# Nanobody designs against the KH-like domain of Der

The target is the KH-like domain of the GTPase Der from Hahella chejuensis.

Target sequence: AKWSTNQLTTLLEDAVSQHQPPMVNGRRIKLRYAHQGGSNPPLIIVHGNQTDALPNSYKRYLENTFRKVLKVVGTPIRFEFRSGE

Starting nanobody, numbered sequentially along the chain: QVQLQESGGGLVQPGGSLRLSCAASGFTIGLSTTSWVRQAPGEGREWVSGIRVTGNSIDYADSVKGRFTIARDNVKNTLYLLMDSLKSDDTAVYYCAKARYIGGRWILEGPDSWGQGTQVTVSS

In silico complex, binder last:
Amino acid sequence: AKWSTNQLTTLLEDAVSQHQPPMVNGRRIKLRYAHQGGSNPPLIIVHGNQTDALPNSYKRYLENTFRKVLKVVGTPIRFEFRSGE
Amino acid sequence: QVQLQESGGGLVQPGGSLRLSCAASGFTIGLSTTSWVRQAPGEGREWVSGIRVTGNSIDYADSVKGRFTIARDNVKNTLYLLMDSLKSDDTAVYYCAKARYIGGRWILEGPDSWGQGTQVTVSS
């Protein structure tokens, strides 16, 4: 399966609006966009700041939200969270 | 390329009903956040209703709540607006559009992703 950056980023924005990432060191973690970095299995890459500080529970929330919407049958979806300033 | 084609408008009397359709091509309705927007003559665009990509989150403008129903059909790749109890104030050109939901606000994508619209006229 293939998904566009627009589709994945729209889904990310919806997920963040429903449940915001936490603050770390006085700054809210911001997740900016998502794109597909590979297929077989699909790899979804989420870009933001301070992503190494995201709690595992928040990462699971995002992954579960993506899996529910994207509905890839028989193949796990892999996720990476990347930081850049 | 993204294309949206609205249809189903027409002339109806107050209290009447219409069903608008928006056929999408170049993107998947079920993987998108989408909205209906209307523009009355001499007025700005008014957001009417939206359905978020997660599917269970539907919002309506207060002016149409209880009278309009948004729905999507992922097999037909089509967005619908079922309009009941129509009033003269509902007279407008209706557009469907790709949207984003950010920070509790509906944000419409630019006009390049809009269709030509469908005219709804409610008059006695």
């Amino acid at each position: 399966a293939k998904w566009s950056t627009n589709q994945l980023t729209t889904l990310l924005e919806d997920a963040v609006s429903q449940h915001q990432p936490p603050m770390v060191n006085g700054r809210r973690i911001k997740l900016r966009y998502a794109h597909q970095g590979g297929s077989n299995p699909p790899l979804i890459i989420v870009h933001g700041n301070q992503t190494d500080a995201l709690p595992n529970s928040y990462k699971r929330y995002l992954e579960n939200t993506f899996r529910k919407v994207l509905k890839v049958v028989g193949t796990p979806i892999r996720f990476e969270f990347r930081s850049g300033e | 390329q993204v294309q949206l084609q609205e249809s189903g408008g027409g002339l109806v009397q107050p209290g009447g009903s219409l069903r608008l359709s928006c056929a999408a091509s170049g993107f998947t309705i079920g993987l998108s956040t989408t909205s209906w927007v209307r523009q009355a003559p001499g007025e700005g665009r008014e957001w009417v209703s939206g359905i978020r990509v997660t599917g269970n989150s539907i919002d309506y403008a207060d002016s149409v709540k209880g009278r309009f129903t948004i729905a999507r059909d992922n097999v037909k790749n089509t967005l619908y607006l079922l309009m009941d109890s129509l009033k003269s104030d509902d007279t407008a050109v209706y557009y469907c559009a790709k949207a984003r939901y950010i920070g509790g606000r509906w944000i419409l994508e630019g006009p390049d992703s809009w269709g030509q619209g469908t005219q709804v006229t409610v008059s006695s």

All structures and outcomes here are computed predictions, and none has been measured in the laboratory.

1. For the Ala99Lys+Tyr101Gln variant, we'd expect weaker binding than the starting design's. In the binder's CDR3 loop, Tyr101 rests against target Ser17 and forms a backbone hydrogen bond with it, while Ala99 has no stable contact. The mutant cannot be placed reliably on the target, so its contacts are unknown. Either the lost ring or the added long, charged side chain could be responsible, and neither mutation is kept.

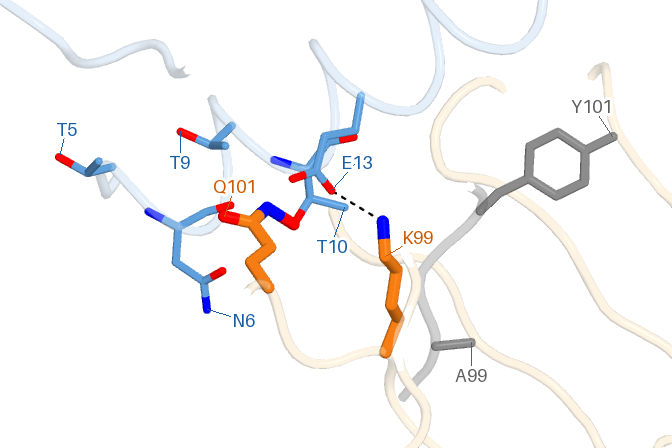
Ala99Lys+Tyr101Gln near target Asn6, Thr10 and Glu13, with the old binder laid onto the new pose, old side chains in gray, new ones in orange and target residues in blue. Dashes in these pictures mark polar contacts in a single prediction; the text goes by what most predictions agree on, which may be fewer bonds.

2. The Ser32Ala+Asn56Leu variant's engagement with the target is predicted to intensify greatly. In CDR2, Asn56 only grazes target Lys68, whereas Leu56 lies against target Gln18, and binder Thr54 gains packing against target Asp14. Position 32 in CDR1 has no steady contact before or after. A nonpolar side chain may suit the methylene groups of Gln18, but the gain belongs to the pair of mutations, and both are carried forward.

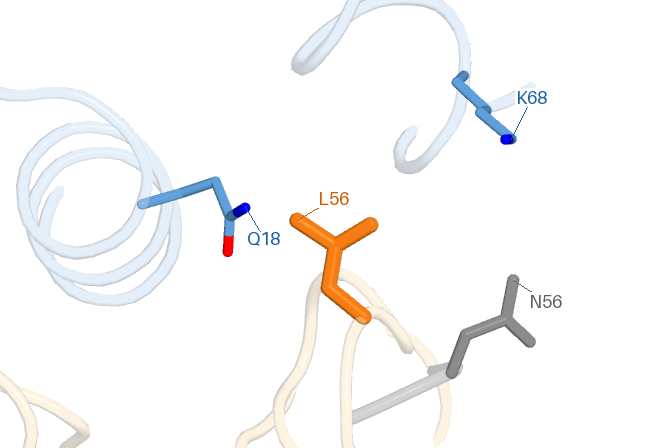
Asn56Leu with target Gln18 and Lys68.

3. Carrying Leu56Thr+Arg100His, the binder is predicted to bind far less readily than the best design so far. The mutations replace the leucine beside target Gln18 and the CDR3 arginine that forms a salt bridge with target Glu13, and no dependable pose emerges. Histidine is shorter and mostly uncharged, so a broken bridge is a plausible cause, though threonine may contribute. Both are dropped.

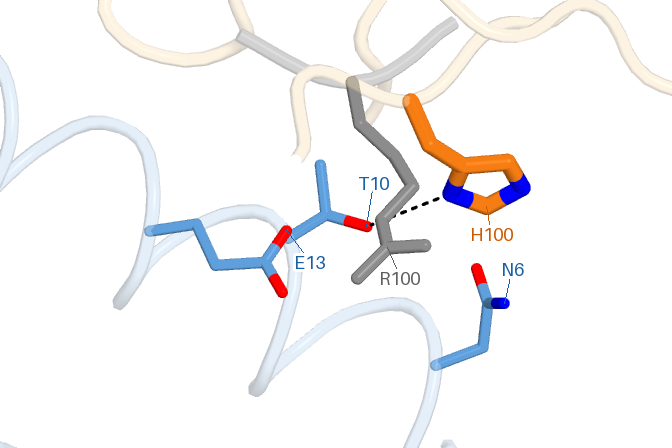
Arg100His with target Asn6, Thr10 and Glu13.

4. With Thr33Tyr+Arg100Lys in place, the modelled binder falls far short of the best design so far. Thr33 in CDR1 just brushes target Thr10 and Asp14, while Tyr33 packs against Asp14 and hydrogen-bonds to it. Lys100 keeps the positive charge but loses the bridge to target Glu13, perhaps for want of arginine's reach and forked tip. CDR2 contacts rearrange, and binder Leu31 leaves target Val69. The tyrosine's new contacts do not add up to a better interface, and the pair is discarded.

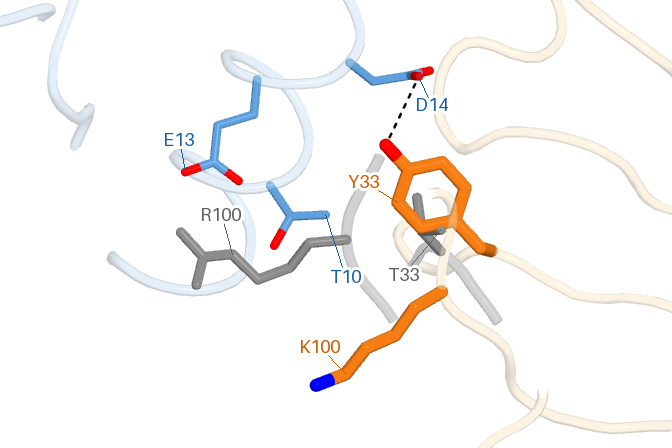
Thr33Tyr+Arg100Lys with target Thr10, Glu13 and Asp14.

5. For the Leu31Thr variant, we'd expect much weaker binding than for the best design so far. Leu31 in CDR1 nestles against target Gln7, Val69 and Leu70, and with threonine there the binder has no well-defined placement. This largely hydrophobic patch probably needs more nonpolar surface than a short, hydroxyl-bearing side chain offers. Leu31 stays.

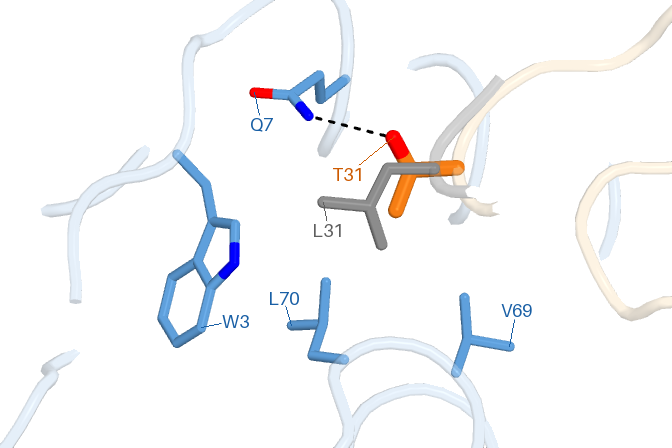
Leu31Thr with target Trp3, Gln7, Val69 and Leu70.

6. The Arg52Ser+Val53Ile variant's predicted hold on the target tightens slightly. In CDR2, Arg52 packs and forms a salt bridge with target Asp14 and hydrogen-bonds to target Gln18. Ser52 simply hydrogen-bonds to Asp14, while binder Ser57 takes up a bond to Gln18. Ile53 keeps valine's contacts and, like binder Thr54, now reaches target Val69, although binder Lys98 loses its hydrogen bond to target Asn6. This comparison alone cannot separate the mutations, and both go forward.

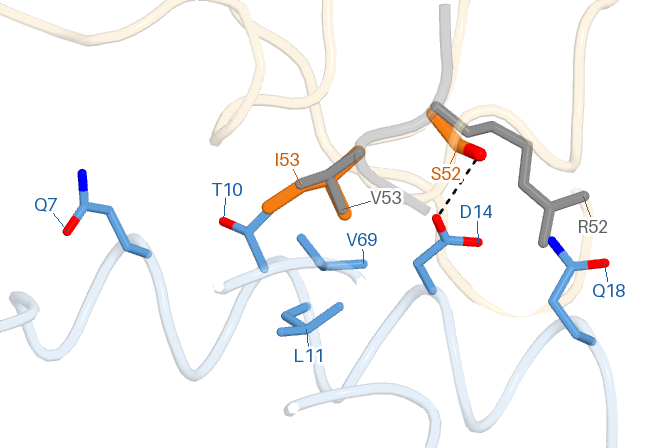
Arg52Ser+Val53Ile with target Thr10, Leu11, Asp14, Gln18 and Val69.

7. Given Thr54Arg+Arg100Asn, the binder is expected to bind much less readily than the best design so far. Binder Thr54 holds target Asp14 through backbone and side-chain hydrogen bonds and touches target Val69, while Arg100 pairs with target Glu13. The mutant's pose is too uncertain to interpret. Arginine may be too bulky at 54, and neutral asparagine cannot form a salt bridge. Neither is retained.

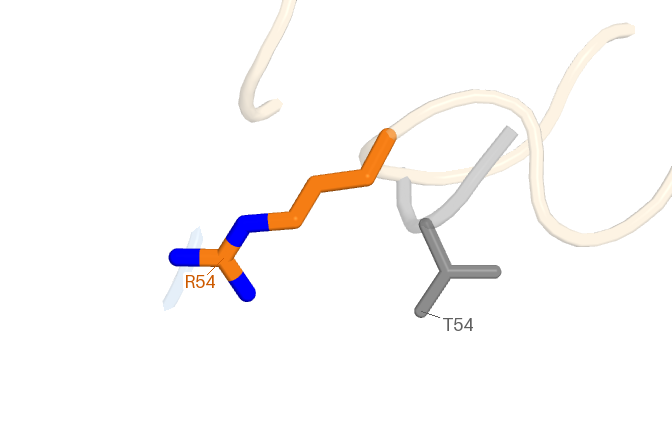
Thr54Arg, with the old binder laid onto the new pose.

8. With Ile53Val in place, the binder is predicted to slightly outbind the best design so far. The restored valine gives up target Val69 but still packs against target Thr10, Leu11 and Asp14 and keeps its backbone hydrogen bond to Asp14. The contacts do not explain the gain. The reversion is kept, leaving Arg52Ser as the only difference from candidate 2, so serine can be credited with the improvement in candidate 6.

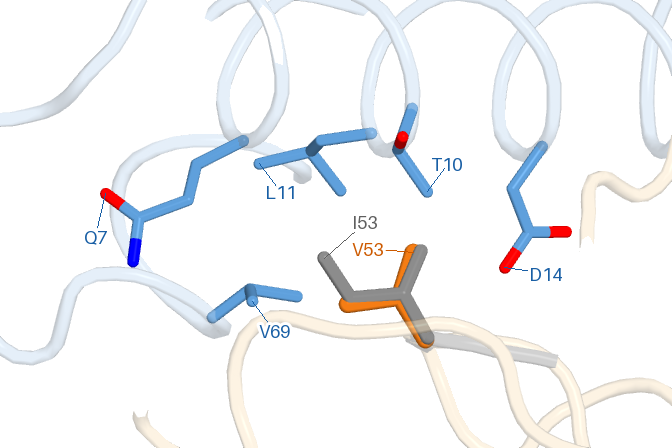
Ile53Val with target Thr10, Leu11, Asp14 and Val69.

9. For the Ser57Thr variant, we'd expect binding on par with the best design so far. Either residue at this CDR2 position hydrogen-bonds to target Gln18, and both carry a hydroxyl, so the extra methyl seems to add nothing. Binder Tyr101 loses its packing against target Asp14 at no evident cost. Ser57 remains.

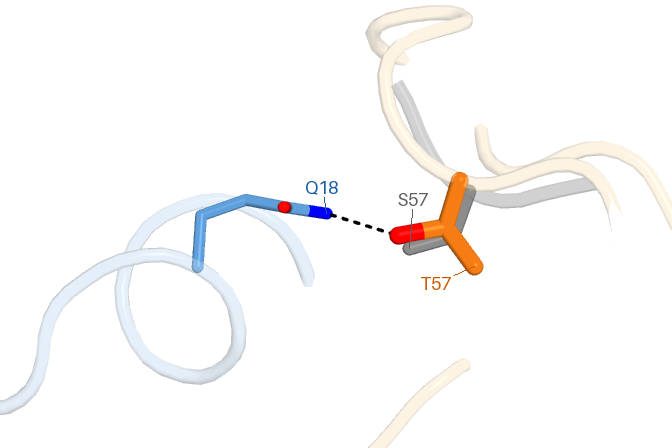
Ser57Thr with target Gln18.

10. The Thr54Ile variant's computed engagement with the target remains about steady. Isoleucine loses the side-chain hydrogen bond to target Asp14 but keeps the backbone bond and the packing there, and it exchanges target Val69 for Leu11, Ala15 and Thr65. Binder Leu31, Leu56 and Tyr101 each lose some packing. New nonpolar contact may offset these losses, and Thr54 is retained.

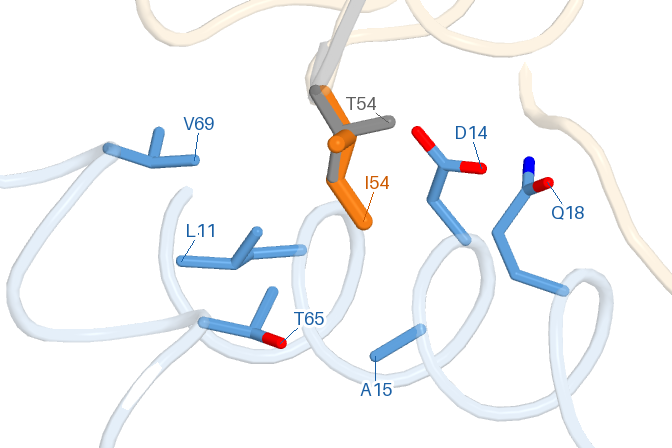
Thr54Ile with target Leu11, Asp14, Ala15, Thr65 and Val69.

11. Carrying Glu109Gln, the binder is predicted to bind much as before. This CDR3 position only skims target Asn6 with either side chain, which suggests that its charge matters little. Binder Tyr101 again slips off target Asp14, and the mutation is not adopted.

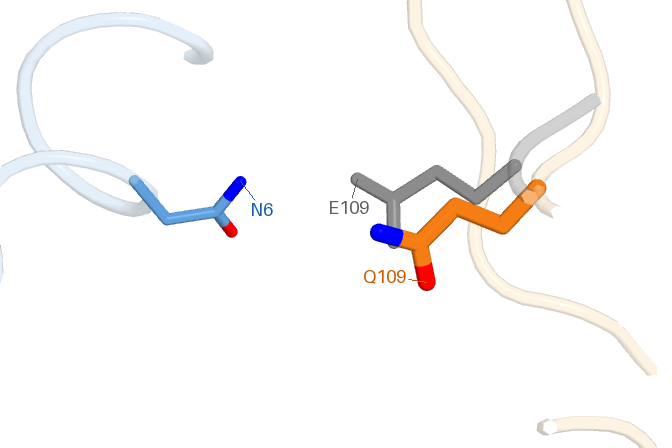
Glu109Gln with target Asn6.

12. With Thr33Ser+Leu56Ile in place, the modelled binder roughly matches the best design so far. Position 33 stays in marginal contact with target Thr10, and Ile56 leans on target Gln18 as leucine does. Binder Arg100 gains packing and a hydrogen bond with Thr10, while Leu31 loses target Leu70. These conservative changes appear to shift contacts without net benefit, and neither goes forward.

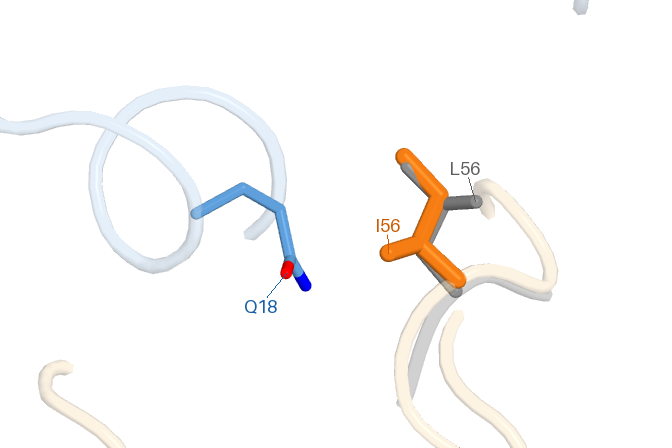
Leu56Ile with target Gln18.

13. For the Ile102Gln variant, we'd expect weaker binding than for the best design so far. Both residues at this CDR3 position lie against target Glu13, so the local contact does not explain the drop. Elsewhere, binder Leu31 parts from target Leu70, and binder Tyr101 from target Asp14. Branched, nonpolar isoleucine may seat the loop better than flexible glutamine, and it stays.

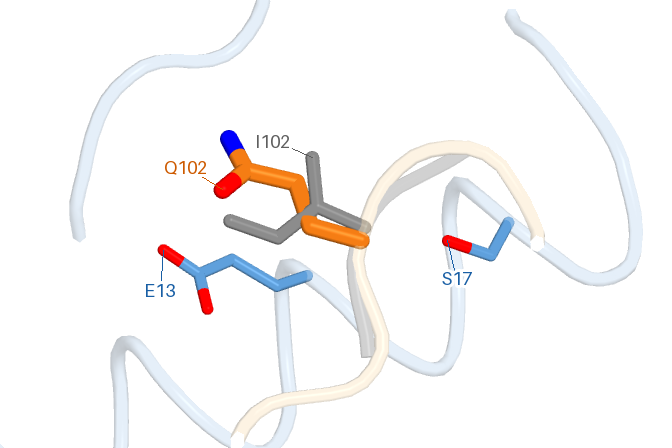
Ile102Gln with target Glu13 and Ser17.

14. The Ala99Asn+Tyr101His variant's engagement with the target is predicted to fade sharply. Asn99 loses alanine's faint contact with target Thr10. His101 keeps the backbone hydrogen bond to target Ser17 and adds a hydrogen bond to target Asp14, but lacks tyrosine's packing against both. Binder Leu31 also comes away from target Val69 and Leu70. As in candidate 1, losing tyrosine cannot be separated from enlarging position 99, and the pair is dropped.

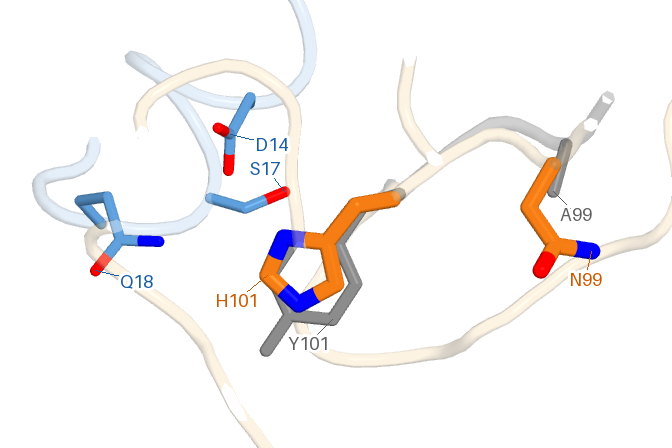
Ala99Asn+Tyr101His with target Asp14, Ser17 and Gln18.

15. Given Thr28Asp+Leu56Ala, the binder is expected to bind about as readily as the best design so far. Position 28 in CDR1 makes no lasting contact in either form. Ala56 still meets target Gln18, suggesting that leucine's bulk is unnecessary, while binder Tyr101 loses its packing against target Asp14. Neither mutation is kept.

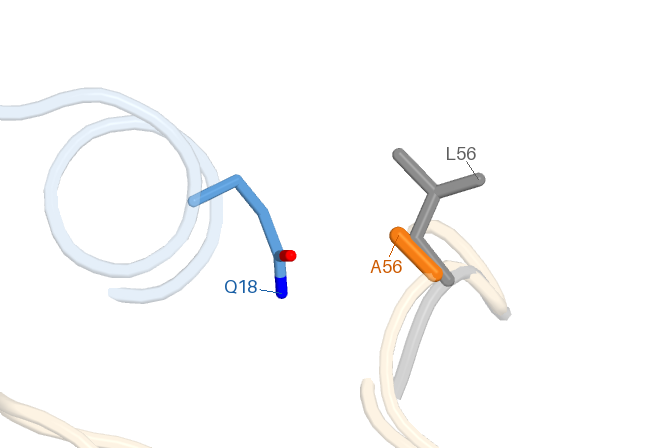
Leu56Ala with target Gln18.

The best design overall is candidate 8, which differs from the start by Ser32Ala+Arg52Ser+Asn56Leu. It is predicted to bind far better than the starting nanobody, and its interface is modelled with confidence.

Final sequence: QVQLQESGGGLVQPGGSLRLSCAASGFTIGLATTSWVRQAPGEGREWVSGISVTGLSIDYADSVKGRFTIARDNVKNTLYLLMDSLKSDDTAVYYCAKARYIGGRWILEGPDSWGQGTQVTVSS

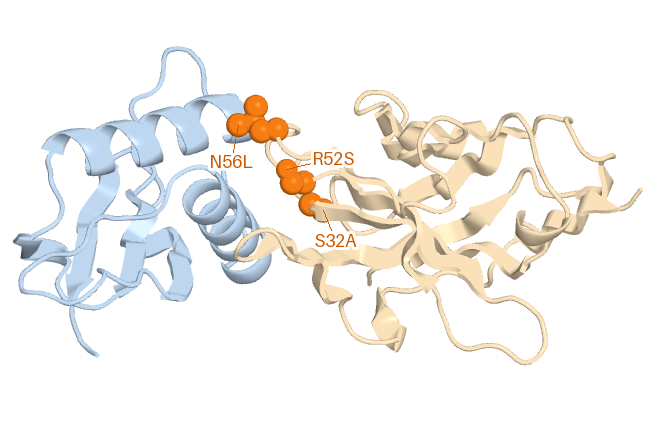
The whole final complex, with the target in pale blue, the binder in pale orange and the side chains of Ser32Ala+Arg52Ser+Asn56Leu as orange spheres.

The predictions favor a binder that covers the target helix from Asn6 to Gln18 and reaches the neighboring Val69 and Leu70 with a hydrophobic Leu31. In CDR2, they favor Ser52, Val53 and Thr54 gathered around target Asp14, with serine slightly ahead of arginine at 52, valine slightly ahead of isoleucine at 53, and isoleucine tolerated at 54. Target Gln18 appears well served by a nonpolar residue at binder position 56, large or small, and serine or threonine at 57.

In CDR3, the favored design sets Arg100 and a nonpolar Ile102 against target Glu13, and the Tyr101 ring against target Asp14 and Ser17. Binder Tyr101 and Gly103 make backbone hydrogen bonds to Ser17, and Lys98 hydrogen-bonds to target Asn6. The clearest things to avoid are the polar replacements Leu31Thr and Ile102Gln, each of which weakens predicted binding on its own. Replacing Arg100, or Ala99 and Tyr101 together, also looks risky: every such candidate fares worse, although all of that evidence comes from paired mutations.